Scientist: The target is an OmpR/PhoB-type domain-containing protein from the Terrabacteria group.

Target sequence: MYGNEGKIPLTPTEFKLLLTLAAKPGVVYSRLQLLETLEDGILNDERTVDAHISRIRKKIEDDPSDPVYIQTVYGFGYRFGDRL

Starting nanobody, numbered sequentially: QVQLVESGGGLAQAGGSLRLSCAASGRSSSVFIMAWFRQPPGKEREFVAAGTYDESFVYYADSVKGRFTISRDNAKNTVYLQMNSLKPEDTAVYYCAALNLKKASRGEELYYWGQGTQVTVSS

Computed backbone of the complex, before any changes:
Amino acid sequence: MYGNEGKIPLTPTEFKLLLTLAAKPGVVYSRLQLLETLEDGILNDERTVDAHISRIRKKIEDDPSDPVYIQTVYGFGYRFGDRL
Amino acid sequence: QVQLVESGGGLAQAGGSLRLSCAASGRSSSVFIMAWFRQPPGKEREFVAAGTYDESFVYYADSVKGRFTISRDNAKNTVYLQMNSLKPEDTAVYYCAALNLKKASRGEELYYWGQGTQVTVSS
Repeated sequence: MYGNEGKIPLTPTEFKLLLTLAAKPGVVYSRLQLLETLEDGILNDERTVDAHISRIRKKIEDDPSDPVYIQTVYGFGYRFGDRL
Repeated sequence: QVQLVESGGGLAQAGGSLRLSCAASGRSSSVFIMAWFRQPPGKEREFVAAGTYDESFVYYADSVKGRFTISRDNAKNTVYLQMNSLKPEDTAVYYCAALNLKKASRGEELYYWGQGTQVTVSS
């Protein structure tokens, strides 16, 4: 078995957002673009995206204040870490 | 470290099927999402499909949704990509990838990549 036997503690919405970003590393997504990927039948707003990103960072980043997976592009949105 | 080896590529006709395999070896304490990417001739690598270890979530690029299926056999540490209704646009080198998600710090590999397997779809 390769990889961690422990659970990935991400919720379904958190996985959707992470996979959306990770699918195109380095591409900057606006909060609205990320919000559009949430198919939950409930209207969400941009603050919901920030909350989800914060929770993802706490779960996967060594230091959430200096993230390497999900990076903030201030004034524009979020991107998945580089290099791929 | 994790090593990934793809197989199952080859030549197919439009409308046909292929099944790609990605065997993983090595050990890691990191949590992984397993994914498939592809690089069409003369283009940048693009996402195809990803799935969690327990298959609780799978995610597909729009261009392959409904035609490709990601699956896995955890006893063999192998991830599959079943490709049905193939189109010439699916021609690419297909790469298996593992996304390391646990407690990464700067300088750690975010993805582990295989060497790729060629898929060619003729009309």

Colleague: Every structure and binding effect here is a computational prediction, not a measurement.

Scientist: Is the nanobody candidate with G26F, L101W and L110I likely to hurt the interaction?

Colleague: Yes, it likely hurts, and no reliable pose emerges. In CDR3, Leu101 originally nestles among the target's Ile8, Leu18, Ile60 and Tyr69, and Leu110 meets its Val68 and Tyr69. Gly26 in CDR1 has no lasting contact. Tryptophan may overcrowd the hydrophobic patch, but the three mutations can't be separated.

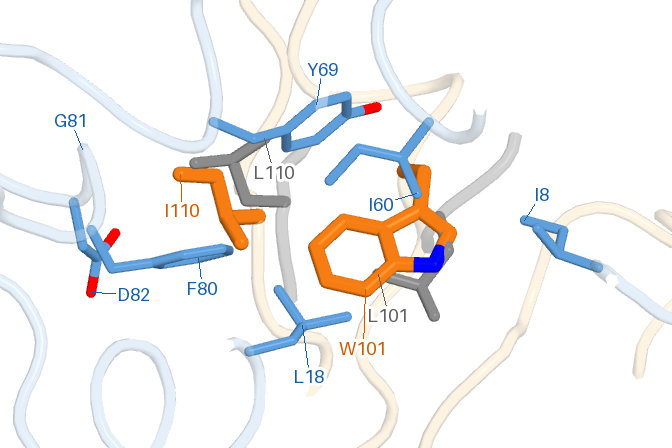
L101W and L110I with target Ile8, Leu18, Ile60 and Tyr69, showing old side chains in gray, new ones in orange and target residues in blue. The close-ups each come from a single predicted structure, whose polar contacts are dashed; the text goes by what most predictions agree on, which may be fewer bonds.

Scientist: What are F32Y and L101I likely to do to binding?

Colleague: Likely nothing. CDR1 residue 32 moves from the target's Gly3 to Lys7, and Ile101 keeps only target Ile8. The binder's Lys102 gains a backbone hydrogen bond to target Tyr69, perhaps compensating. The start remains the running best.

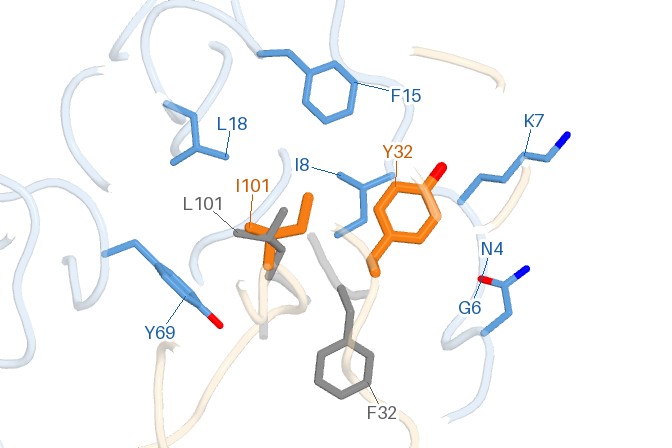
L101I and F32Y with target Lys7, Ile8, Leu18 and Tyr69.

Scientist: Does the T52S, N100P variant enhance binding?

Colleague: No, predicted binding is about the same. Lacking threonine's methyl, Ser52 in CDR2 only grazes target Phe15, though small gains appear elsewhere. Pro100 keeps the hydrogen bond to target Tyr69, which uses the binder's backbone and so needn't depend on asparagine.

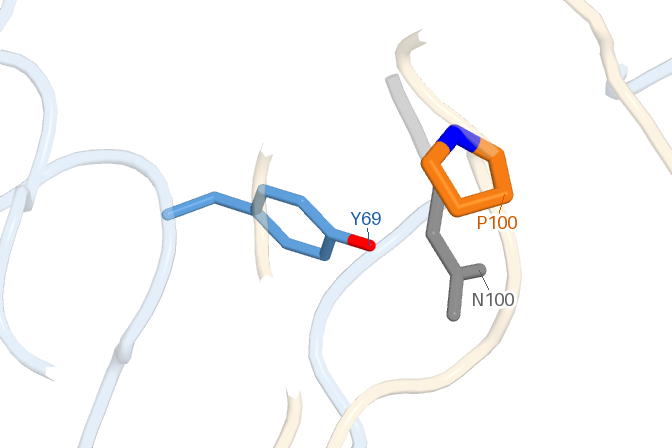
N100P with target Tyr69.

Scientist: Is I33L with Y53M an upgrade over the running best?

Colleague: No, it's a predicted sideways move. Leu33 in CDR1 covers target Phe15 as the similarly hydrophobic isoleucine does. CDR2 residue 53 just swaps a faint touch on target Glu5 for one on Tyr2.

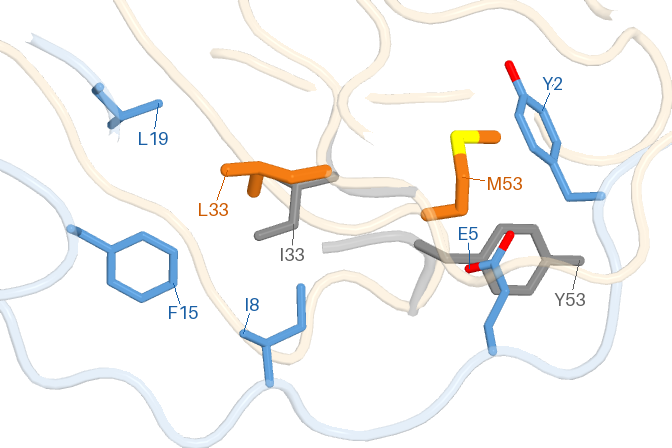
Y53M and I33L with target Tyr2, Glu5 and Phe15, the old binder overlaid on the new pose.

Scientist: Could you tell me whether V31Y with F57L is likely to hurt?

Colleague: No, it should actually help, and it becomes the running best. Leu57 in CDR2 keeps phenylalanine's contacts with target Pro12 and Phe15 and adds Leu10. In CDR1, Val31 brushes target Asn4, whereas Tyr31 brushes Glu5 and Ile8. The pose shifts, and the binder's Lys103 and Ala104 gain backbone hydrogen bonds to target Tyr69. Leucine may fit this nonpolar patch better, but either mutation could be responsible.

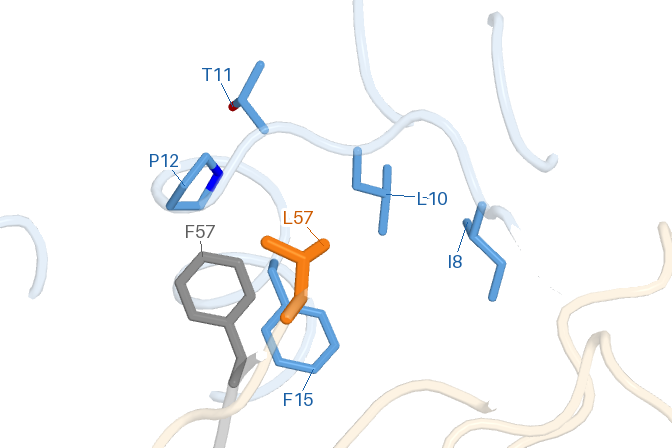
F57L with target Leu10, Pro12 and Phe15.

Scientist: What are Y53N and L57K likely to do?

Colleague: Likely diminish binding sharply, with no dependable pose. In the running best, Tyr53 rests on target Gly6, and Leu57 on Leu10, Pro12 and Phe15. Putting a charge against that nonpolar patch is a plausible cause, though losing the tyrosine ring may also matter.

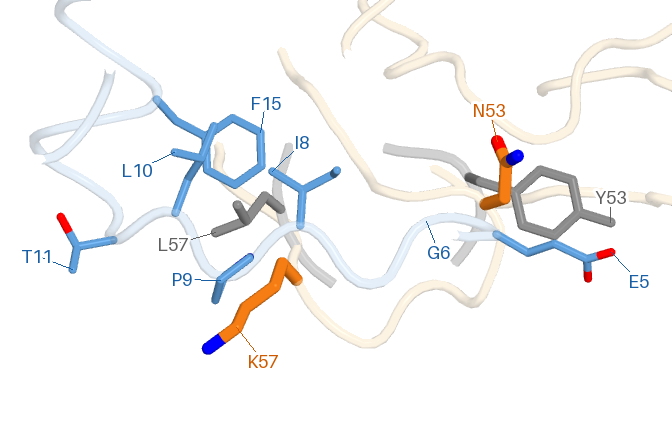
L57K and Y53N with target Gly6, Leu10 and Phe15.

Scientist: Does the S30N variant enhance binding?

Colleague: No, it's predicted to be essentially unaltered. Ser30 in CDR1 hydrogen-bonds to the backbone of target Glu5, while asparagine lies against Glu5 and Gly6 instead. That looks like an even trade.

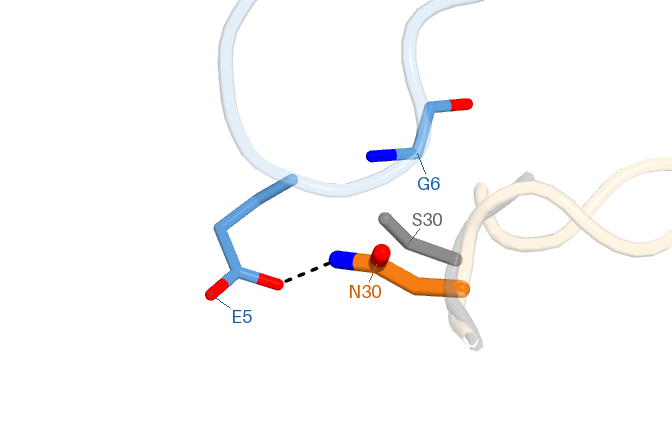
S30N with target Glu5 and Gly6.

Scientist: Is Y31V with G51R an upgrade?

Colleague: No, it's a predicted downgrade. Going back to valine removes the light contacts with target Glu5 and Ile8, and Arg51 in CDR2 only skims target Phe15, as glycine does. The pose shifts: binder residues 32 and 33 gain hydrophobic contacts, but Lys103 loses target Ile60, Glu61 and Tyr69. Either mutation might be unsettling CDR3 from a distance.

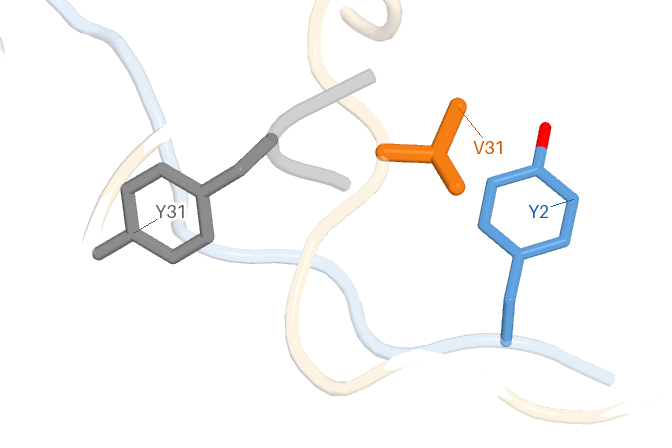
Y31V with target Tyr2, the old binder overlaid on the new pose.

Scientist: Is R106W likely to hurt the interaction?

Colleague: No, it probably stays the same. Arg106 in CDR3 forms salt bridges with target Asp66 and Asp82 and a hydrogen bond to the Pro67 backbone. Tryptophan hydrogen-bonds to Asp66 and leans on Val68 and Arg83, so its broad ring apparently makes up for the lost charge.

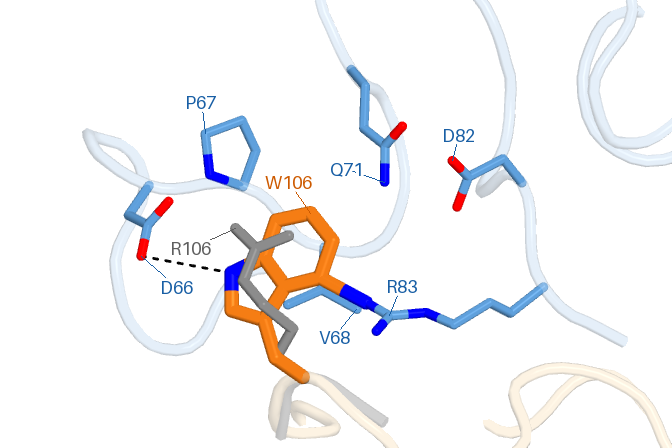
R106W with target Asp66, Val68, Asp82 and Arg83.

Scientist: What's S30T likely to do?

Colleague: Likely nothing. Threonine gives up serine's hydrogen bond and only brushes target Glu5 and Gly6, while the binder's Lys103 loses its bond to target Tyr69. Neither bond seems essential.

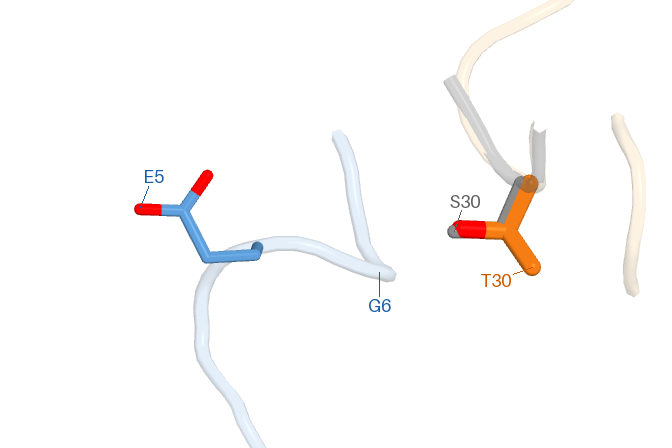
S30T with target Glu5 and Gly6.

Scientist: Does the G51N, L99R variant enhance binding?

Colleague: No, predicted binding drops steeply, and no trustworthy pose remains. Leu99 in CDR3 sits against target Leu18 and Phe80, where burying arginine's charge would probably be costly. Gly51 hardly meets target Phe15, but may have no room for a side chain, so the blame stays shared.

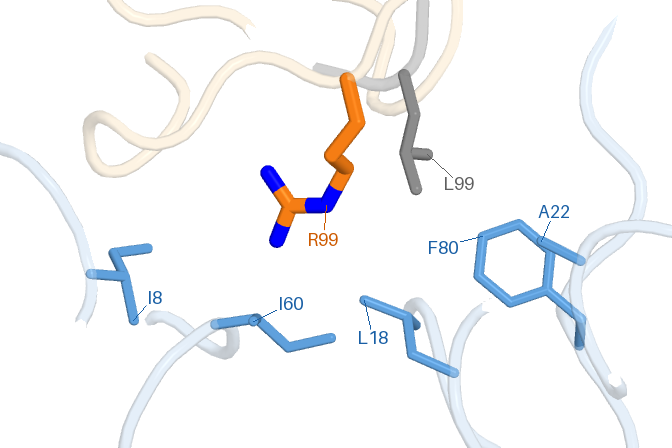
L99R with target Leu18, Ala22 and Phe80.

Scientist: Is Y111W an upgrade?

Colleague: Yes, a large predicted upgrade, and the new running best. Tyr111 in CDR3 hydrogen-bonds to the backbone of target Ala22 and contacts Ala22, Pro25 and Phe80. Tryptophan keeps only the Ala22 interactions. Elsewhere, the binder's Ser30 gains a contact while Lys103 and Leu110 lose some. The larger ring may fit more snugly, but the contacts don't explain the gain.

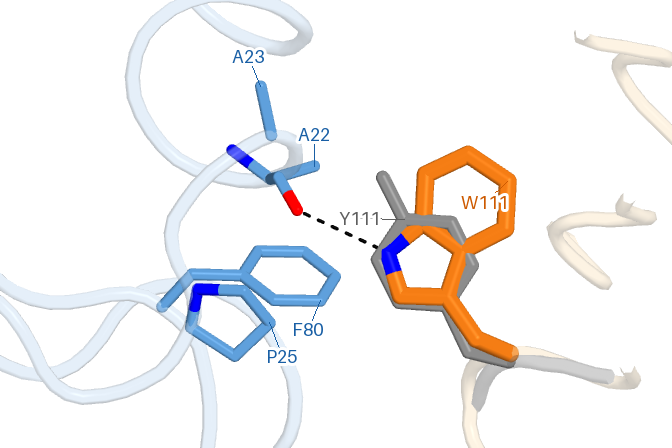
Y111W with target Ala22, Pro25 and Phe80.

Scientist: Are N100E, K103S and L110P together likely to hurt?

Colleague: No, they should help, and this candidate becomes the running best. Glu100 keeps the backbone bond to target Tyr69. Ser103 gives up lysine's contacts with target Glu61 and Asp62 and just grazes Tyr69. Where Leu110 meets target Tyr69 and Phe80, proline meets Pro25, Phe80, Asp82 and Leu84. Framework Phe47 also reaches target Leu19, while contacts around the target's N-terminus reshuffle. Proline may brace CDR3 against the C-terminal end, though its share isn't isolated.

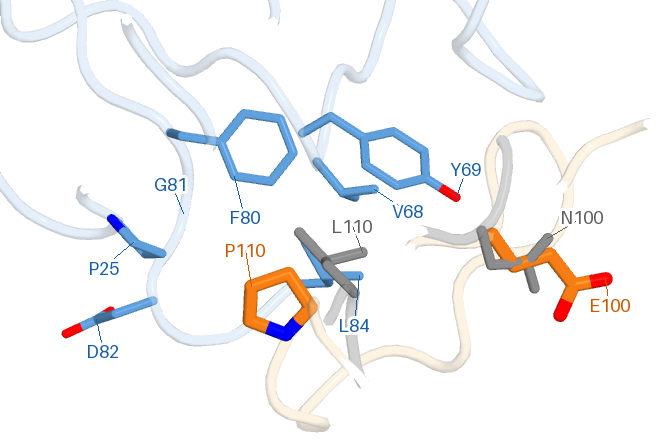
L110P and N100E with target Pro25, Tyr69, Phe80, Asp82 and Leu84.

Scientist: What's S30P likely to do?

Colleague: Likely nothing. Ser30 now hydrogen-bonds to the backbone of target Gly6. Proline can't donate that bond but stays against Gly6, which apparently suffices.

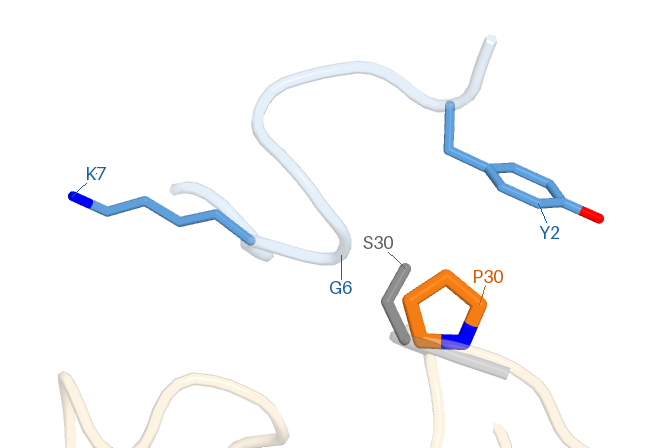
S30P with target Tyr2, Gly6 and Lys7.

Scientist: Does the Y31M, G107W variant enhance binding?

Colleague: No, it reduces predicted binding. Met31 keeps target Ile8 but loses Gly6. In CDR3, Gly107's backbone hydrogen-bonds to target Arg83 and Leu84, whereas tryptophan touches Val68 instead. The binder's Arg106 also loses its salt bridge to target Asp66, and Glu108 its backbone bond to Leu84. Glycine may permit a loop shape that tryptophan can't, though Met31 could contribute.

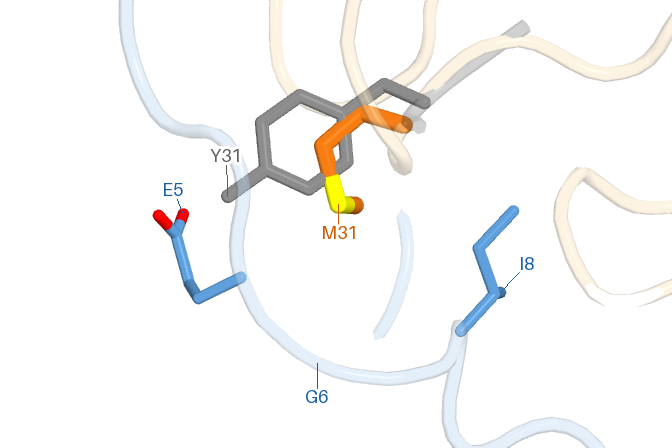
Y31M with target Glu5, Gly6 and Ile8.

Scientist: Is E108K an upgrade?

Colleague: No, it's a predicted downgrade. Glu108 pairs backbone to backbone with target Leu84, but lysine holds no stable contact. The binder's Gly107 loses Leu84 too, while Pro110 loses target Pro25 and Phe47 loses Leu19. Reversing the charge may disturb the loop's shape, since the lost bonds don't involve the side chain.

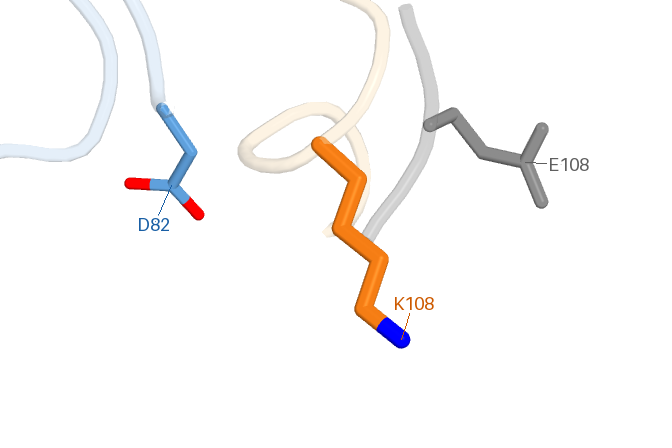
E108K with target Asp82.

Scientist: Which design is best overall?

Colleague: The one carrying V31Y, F57L, N100E, K103S, L110P and Y111W. It's predicted to bind far better than the start, with a confidently modelled interface.

Final sequence: QVQLVESGGGLAQAGGSLRLSCAASGRSSSYFIMAWFRQPPGKEREFVAAGTYDESLVYYADSVKGRFTISRDNAKNTVYLQMNSLKPEDTAVYYCAALELKSASRGEEPWYWGQGTQVTVSS

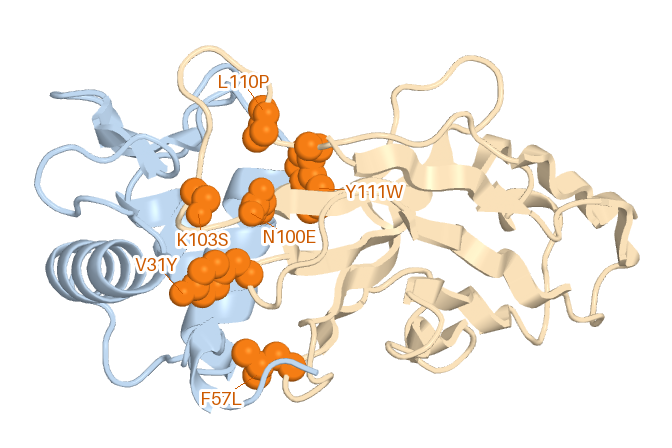
The final complex, with the target pale blue, the binder pale orange and side chains that differ from the start as orange spheres.

Scientist: So what does this target want from a binder?

Colleague: The predictions favor hydrophobic side chains on two patches. The binder's Ile33, Leu57 and Tyr59 gather around target Phe15, with framework Phe37 and Phe47 continuing toward Leu19 and Ala23. Its Leu99 and Leu101 cover the target's Phe80, Ile8, Ile60 and Tyr69. Tryptophan at binder position 111, beside target Ala22, gives the clearest single gain.

They also favor a CDR3 whose backbone bonds to target Tyr69, Arg83 and Leu84, with Gly107, Glu108 and Pro110 in place. Tyr31 is worth keeping, though it never changes alone. Position 30 accepts several small residues, and 106 takes arginine or tryptophan.

Avoid lysine at 108. On the weaker evidence of combined mutations, also avoid positive charges at 57 and 99, tryptophan at 101 or 107, and replacing Gly51.